# Mutations in a minibinder against a Bacillota phage head-tail adapter protein

Target, a phage head-tail adapter protein from Bacillota: MIGDYGLTLISTDVTYDDIGNPVETPKEIDIFCDMKSIGRTEFYNAAANGLKPECILIVHPYEYNNETYIKFSEDAAPKKKYKVIKTYKKNFEELELTCEKVAGNG

Starting binder: SMSPVERAEAGVRAAAEEARRDPDELEEQRRAVKRAFDSAERALRLNGLATPEALRRLEEIREEIFREFEEARNQ

The predicted pose of the binder on its target:
């Protein structure tokens, strides 16, 4: 159920200094989530599109602001960064985030 | 670029707006909004931002939203 786990949402703000240079500031905010495993059919569909999903995290839609990167509370330190590769609003209260580990896969 | 408190306020207002899209289920709408407020408070605590001022602001918004629900019920 949403509330069992923690999730850090990661985004980047761009502002400008007094002379017009861009300044990028990372922003992190913690929310709660639930987790479910990837189903066989969902895994095959993602793999056919060249994606390697690792887990599905479930959040409230009104607490997610399209952040591309996250960190998951259950990962061992140091926390790895994940990329949100797909979202699916299941209902008013549940938004599924399909997440892929960010790796040096160059 | 919203602060964490501003995100919490926007989130509960968005939840209230979504809940109002089903006016025939007023009691479920109230429960959904309550869950959103409980979640917002828990998130503020998780970020170390559940100050008395932040909680007071959330309570003021909750009272405003429930007042709007009472007005909708009377229509």
């Amino acid at each position: 159920m949403i509330g069992d786990y923690g999730l850090t949402l990661i985004s980047t703000d761009v502002t400008y200094d007094d002379i017009g240079n861009p300044v990028e500031t990372p922003k992190e905010i913690d929310i709660f989530c639930d987790m479910k495993s990837i189903g066989r059919t969902e895994f095959y569909n993602a793999a056919a599109n060249g994606l390697k999903p690792e887990c599905i995290l479930i959040v409230h839609p009104y607490e997610y602001n399209n952040e591309t990167y996250i960190k998951f509370s259950e990962d061992a330190a140091p926390k790895k960064k994940y990329k949100v590769i797909k979202t699916y609003k299941k209902n008013f209260e549940e938004l599924e985030l399909t997440c892929e580990k960010v790796a040096g896969n160059g | 670029s919203m602060s964490p408190v501003e995100r919490a306020e926007a989130g509960v207002r968005a939840a209230a707006e979504e809940a109002r899209r089903d006016p025939d289920e007023l009691e479920e709408q109230r429960r959904a909004v309550k869950r959103a407020f409980d979640s917002a408070e828990r998130a503020l605590r998780l970020n170390g931002l559940a100050t008395p001022e932040a909680l007071r602001r959330l309570e003021e918004i909750r009272e405003e939203i429930f007042r709007e629900f009472e007005e909708a019920r009377n229509q």

All structures and outcomes described here were computed from models of the binding interface, and none was measured.

## Aspartate 22 to asparagine

Predicted affinity improved over the starting binder when aspartate 22 was changed to asparagine. Neither side chain, in the binder's first helix, made steady contact with the target. Elsewhere, a close approach between binder Glu28 and target Glu93 disappeared, so relief of charge repulsion may have contributed. This variant became the parent.

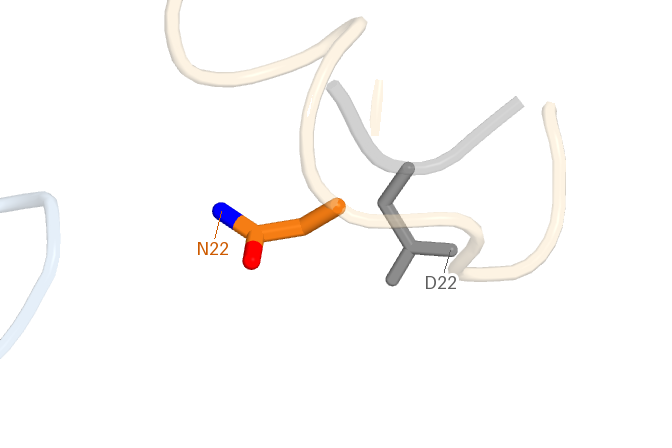
Aspartate 22 to asparagine, with the old side chain gray and the new one orange; target residues, blue in these close-ups, were too distant to draw. Only one of the repeated predictions is pictured each time, with dashes for its possible hydrogen bonds; some don't hold up in repeat predictions, and the text doesn't count them.

## Glutamate 18 to methionine and alanine 19 to valine

With glutamate 18 changed to methionine and alanine 19 to valine, the complex was predicted to form far less readily. In the parent's first helix, Glu18 formed a salt bridge with target Lys89 and lay against target Phe92, which Ala19 only grazed. The variant could not be placed reliably on the target, and the effects of lost charge and added bulk could not be separated. The parent was kept.

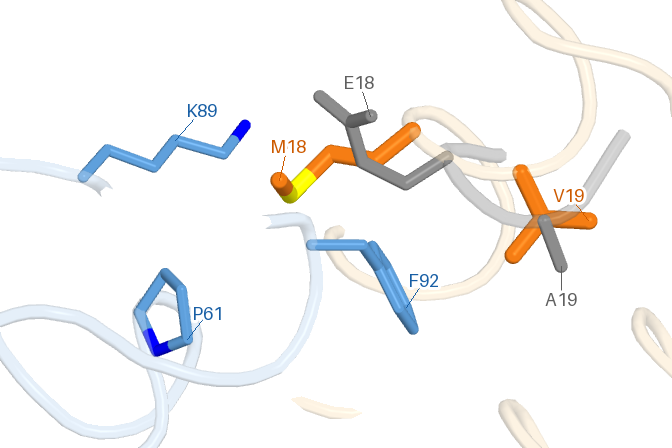
Glutamate 18 to methionine and alanine 19 to valine, with target Pro61, Lys89 and Phe92.

## Glutamate 18 to aspartate

The computed result for glutamate 18 to aspartate was a large loss of binding, with no dependable bound structure. Aspartate retained the negative charge but was shorter by one methylene group, and may have lacked the reach to engage target Lys89 and Phe92. The mutation was dropped.

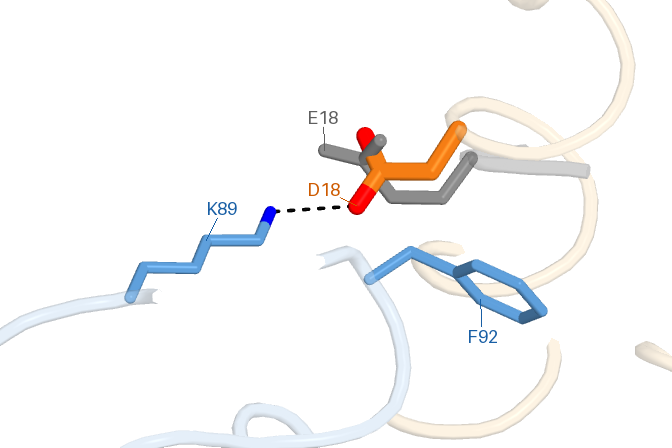
Glutamate 18 to aspartate, with target Lys89 and Phe92.

## Glutamate 18 to arginine and alanine 36 to glutamate

Predicted affinity fell sharply for the variant combining glutamate 18 to arginine with alanine 36 to glutamate. Its position on the target was uncertain. Arginine put a positive charge where the parent paired with target Lys89, while glutamate replaced a small second-helix side chain that had rested against target Tyr62. Either could have been disruptive, and neither was retained.

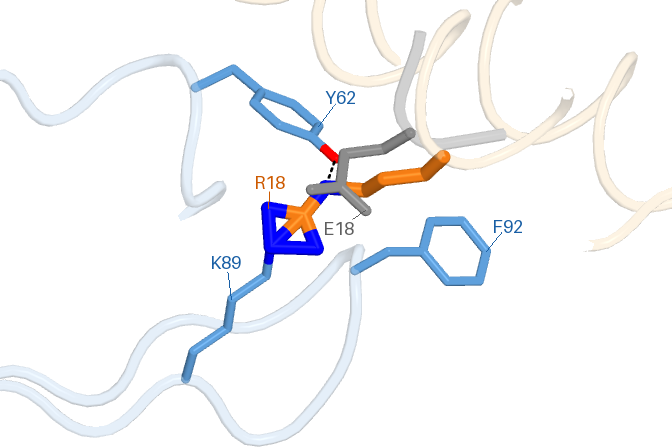
Glutamate 18 to arginine, with target Tyr62, Lys89 and Phe92.

## Arginine 7 to asparagine

Changing arginine 7 to asparagine was predicted to impair binding severely. From the first helix, Arg7 had lain against target Ile29 and Asn65, hydrogen-bonded to the backbone of Glu63 and formed a salt bridge with Glu67. Short, neutral asparagine presumably could not span these partners, and no credible complex emerged. Arg7 stayed.

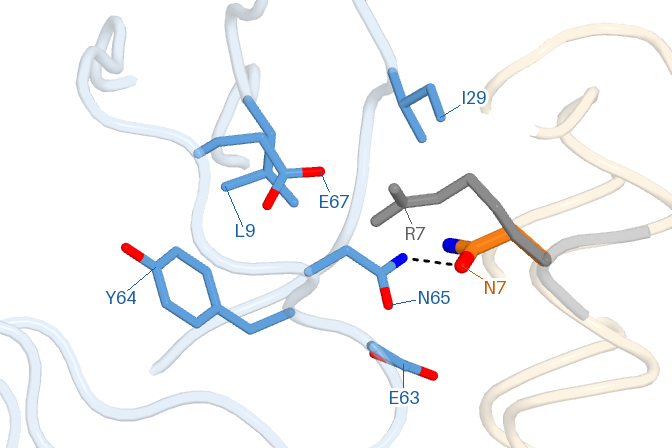
Arginine 7 to asparagine, with target Leu9, Ile29, Glu63, Tyr64, Asn65 and Glu67.

## Asparagine 47 to glutamate

Modelled affinity was greatly diminished relative to the parent by asparagine 47 to glutamate, and the binding mode was unresolved. Asn47, in the second helix, had rested on target Asp30 and hydrogen-bonded to its backbone. Glutamate lacked the amide's hydrogen-bond donor and brought negative charge to an acidic residue, either of which could explain the result. The mutation was discarded.

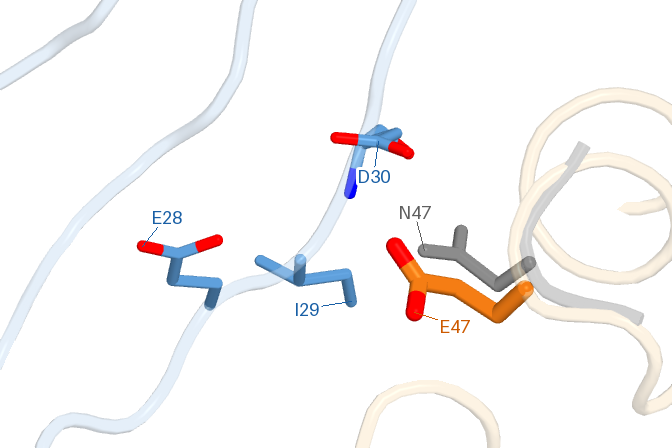
Asparagine 47 to glutamate, with the variant superimposed on the parent's pose beside target Glu28, Ile29 and Asp30.

## Leucine 46 to glutamate

When leucine 46 became glutamate, the complex was expected to form much less readily. Leu46 had extended from the second helix over a target strand, covering Asp30, Ile31 and Phe32. A carboxylate was probably ill suited to this partly hydrophobic surface and its nearby negative charge. No trustworthy arrangement was found, and leucine was kept.

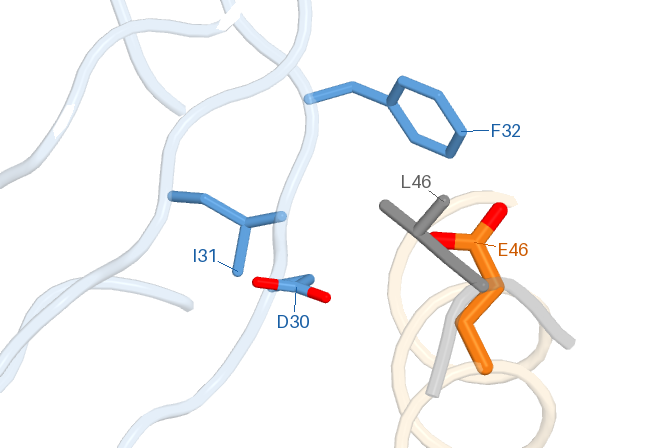
Leucine 46 to glutamate, with target Asp30, Ile31 and Phe32.

## Glutamate 18 to leucine

The prediction for glutamate 18 to leucine was a large loss, without a well-defined complex. Leucine could in principle lie against target Phe92 but could not form the salt bridge with target Lys89, which may have mattered in this parent. The mutation was not carried forward.

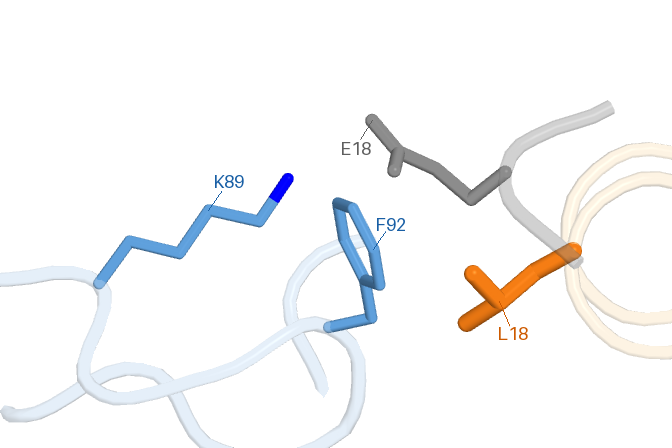
Glutamate 18 to leucine, with target Lys89 and Phe92.

## Glycine 11 to phenylalanine

Predicted affinity dropped steeply for the glycine 11 to phenylalanine variant, which had no reliable placement. Gly11, in the first helix, had only brushed target Tyr62. That slight contact may have reflected a close approach of the helix, leaving no room for an aromatic ring. Glycine was retained.

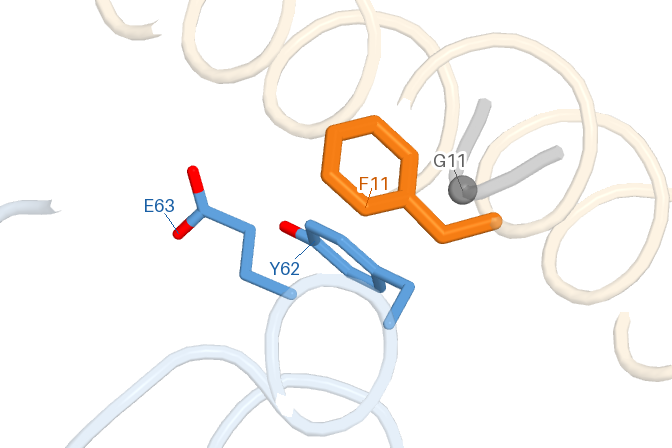
Glycine 11 to phenylalanine, with target Tyr62 and Glu63.

## Glutamate 17 to aspartate and glutamate 18 to lysine

Together, glutamate 17 to aspartate and glutamate 18 to lysine were predicted to weaken binding greatly. Binder Glu17 had no steady target contact, whereas lysine at 18 reversed the charge facing target Lys89. Repulsion was a plausible cause, but the complex was poorly defined and this variant isolated neither mutation. The parent was unchanged.

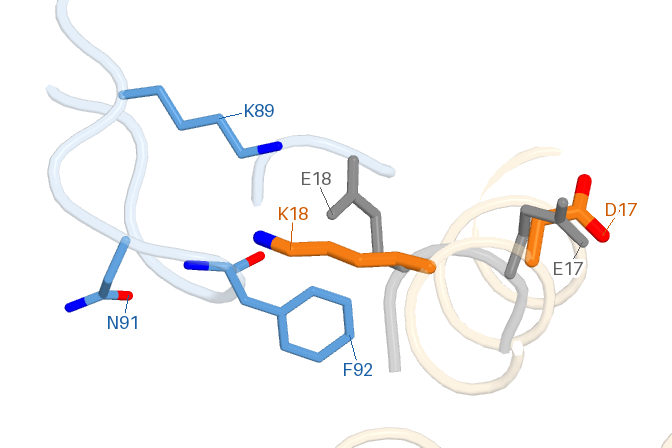
Glutamate 17 to aspartate and glutamate 18 to lysine, superimposed on the parent's pose, with target Lys89, Asn91 and Phe92.

## Arginine 20 to leucine

Computed affinity improved over the parent with arginine 20 to leucine. This first-helix position had no steady contact with the target before or after the mutation. However, binder Ala19 now settled against target Phe92, and binder Ala32 against target Glu93, suggesting an indirect adjustment in how the helices met that loop. The variant became the parent.

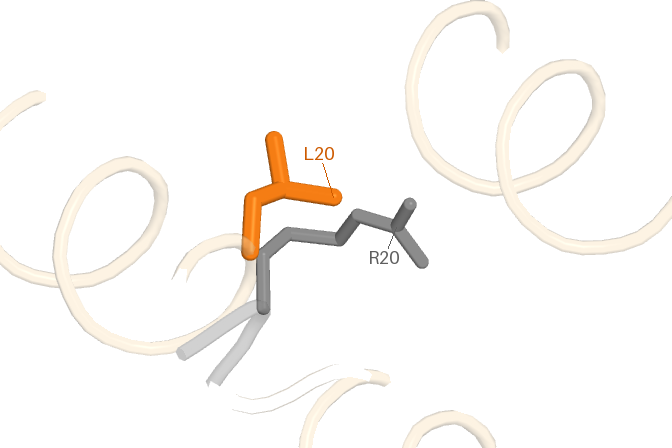
Arginine 20 to leucine, with no target residue near enough to draw.

## Proline 23 to alanine and arginine 30 to methionine

With proline 23 changed to alanine and arginine 30 to methionine, the complex was predicted to form more readily. Neither position, in the connecting loop and second helix respectively, steadily touched the target in either design. Binder Asn22 came to rest on target Phe92, while the newly gained contacts of binder Ala19 and Ala32 were lost. This exchange did not clearly explain the gain, and neither mutation could be credited alone. Both were carried into the new parent.

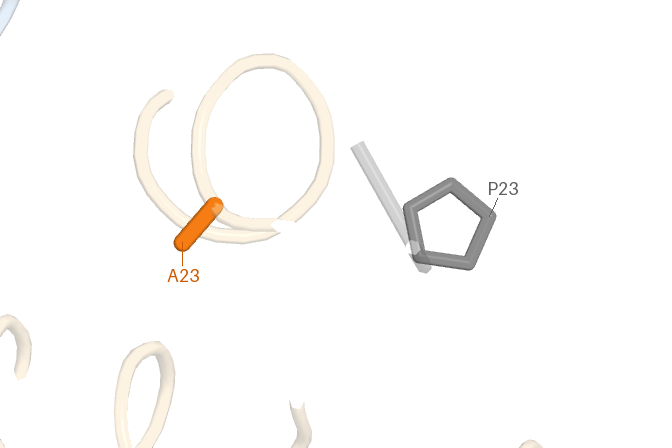
Proline 23 to alanine, with the previous binder superimposed on the new pose and no target residue near enough to draw.

## Glutamate 18 to lysine

The modelled outcome of glutamate 18 to lysine alone was a large loss. The parent still used Glu18 to engage target Lys89 and Phe92, and the variant yielded no convincing complex. Here the charge-reversing mutation was sufficient by itself, consistent with repulsion from target Lys89. It was discarded.

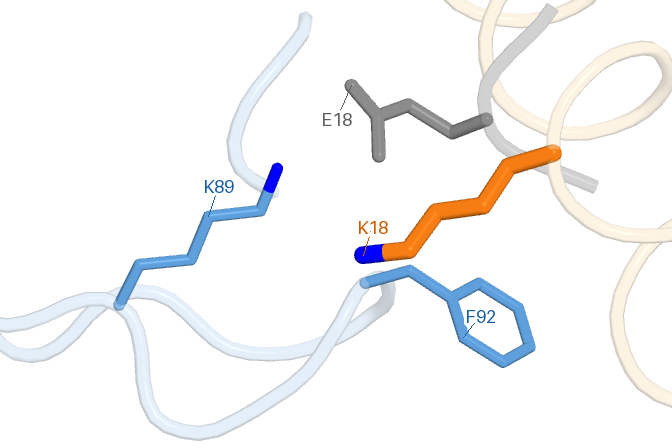
Glutamate 18 to lysine, with target Lys89 and Phe92.

## Asparagine 22 to aspartate and serine 39 to proline

Predicted affinity went far down for the variant pairing asparagine 22 to aspartate with serine 39 to proline. The first mutation restored a negative charge at a position now touching target Phe92. The second removed the hydroxyl that hydrogen-bonded to target Glu63 and risked kinking the second helix. The bound structure was uncertain and the contributions were inseparable. Neither mutation was kept.

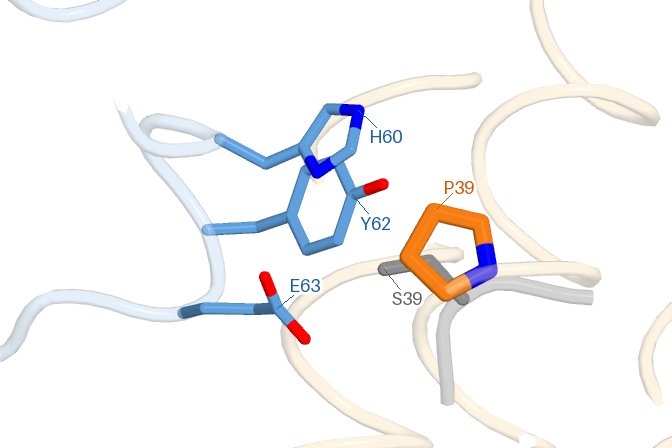
Serine 39 to proline, with target His60, Tyr62 and Glu63.

## Alanine 14 to glycine and glutamate 18 to leucine

Alanine 14 to glycine combined with glutamate 18 to leucine made little difference to predicted binding. Binder position 14 grazed target Tyr62 before and after, and Leu18 kept the contact with target Phe92 while losing the salt bridge to Lys89. That bridge was therefore dispensable in this setting, although leucine alone had fared badly earlier. Either Gly14 or the mutations adopted since could have accounted for the difference, which the contacts did not explain. The parent was retained.

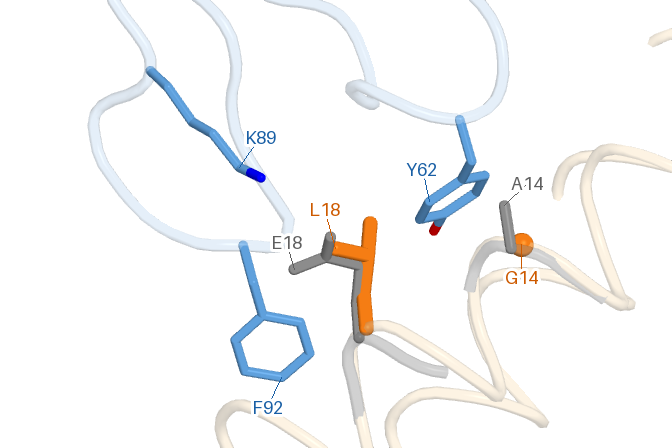
Alanine 14 to glycine and glutamate 18 to leucine, with target Tyr62, Lys89 and Phe92.

## Arginine 35 to leucine

Expected affinity was much diminished by arginine 35 to leucine, and the binder could not be positioned with confidence. Arg35, in the second helix, had formed a salt bridge with target Glu93. Leucine offered no partner for that carboxylate, which probably explained the loss. Arginine was kept.

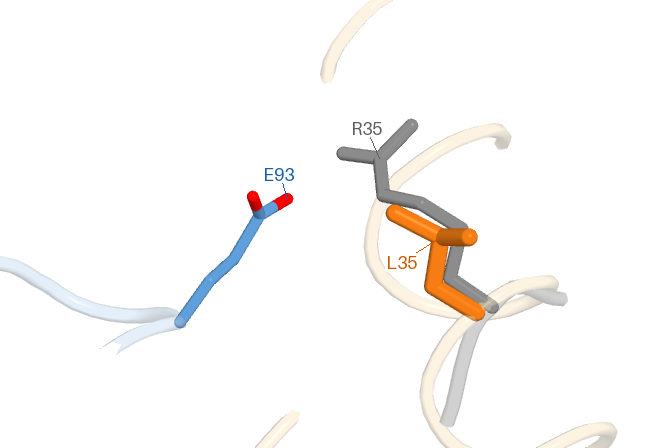
Arginine 35 to leucine, with target Glu93.

## Arginine 42 to lysine

After arginine 42 was changed to lysine, the complex was predicted to form about as readily as before. Both side chains reached from the second helix to lie against target Phe32, suggesting that their long aliphatic portions served equally well. With no clear advantage, the mutation was not adopted.

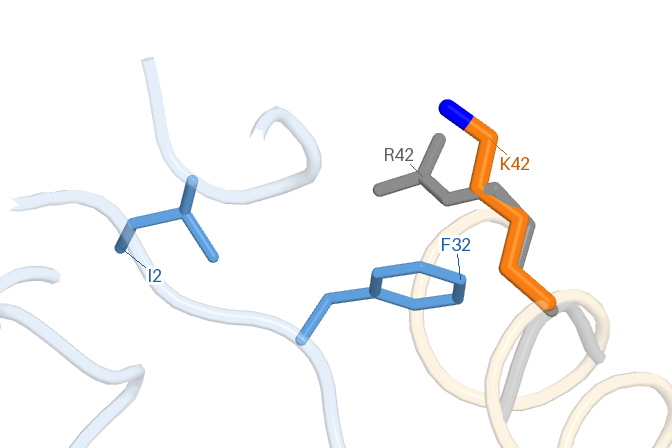
Arginine 42 to lysine, with target Ile2 and Phe32.

## Glycine 11 to glutamine

The computed verdict on glycine 11 to glutamine was a large loss, with no dependable binding mode. Flexible, polar glutamine fared as poorly as phenylalanine had, suggesting that the constraint beside target Tyr62 was one of space more than polarity. The parent was kept.

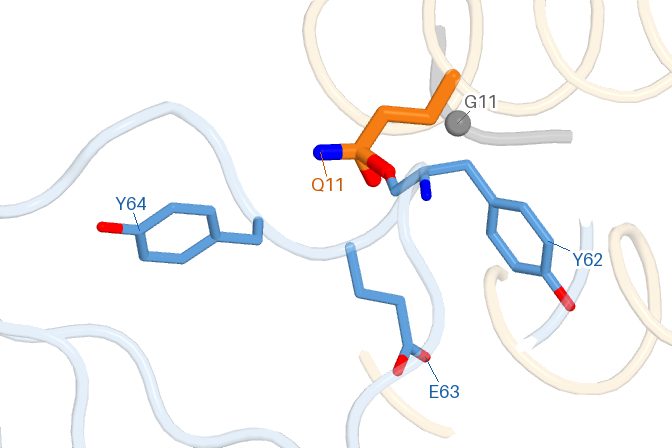
Glycine 11 to glutamine, with target Tyr62, Glu63 and Tyr64.

## Final design

The best design carried aspartate 22 to asparagine, arginine 20 to leucine, proline 23 to alanine and arginine 30 to methionine. Its interface was modelled with confidence, and its predicted binding was far better than that of the starting binder.

Final binder: SMSPVERAEAGVRAAAEEALRNADELEEQMRAVKRAFDSAERALRLNGLATPEALRRLEEIREEIFREFEEARNQ

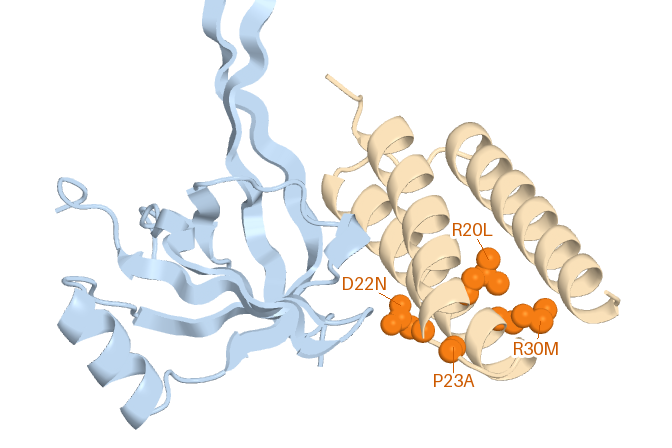
The final complex, with the target pale blue, the binder pale orange and side chains that differ from the start shown as orange spheres.

## What the predictions favored

The predictions favored complementary charges on the binder: Arg7 for target Glu67 and its neighbors, Arg35 for target Glu93, and Glu18 for target Lys89 and Phe92. Leucine matched glutamate at 18 only alongside Gly14 in a later parent. Along the target strand from Asp30 to Phe32, they favored hydrophobic Leu46, the neutral amide of Asn47, and either arginine or lysine at 42.

Target Tyr62 was met by small binder residues, namely Gly11, Ala15 and Ala36, with Ser39 hydrogen-bonding to target Glu63. Binder Asn22 and Ala32 lay against target Phe92, and binder Ser1, Met2 and Pro4 met target Asp13, Lys27 and Ile29, respectively. Of these positions, only 11 and 22 were mutated in isolation.

The predictions disfavored bulk at binder position 11, a positive or shortened acidic side chain at 18, glutamate at 46 or 47, and removal of arginine at 7 or 35. Every predicted gain came from mutating residues that had no steady target contact, in and around the turn between the helices, while the main contact residues were left intact.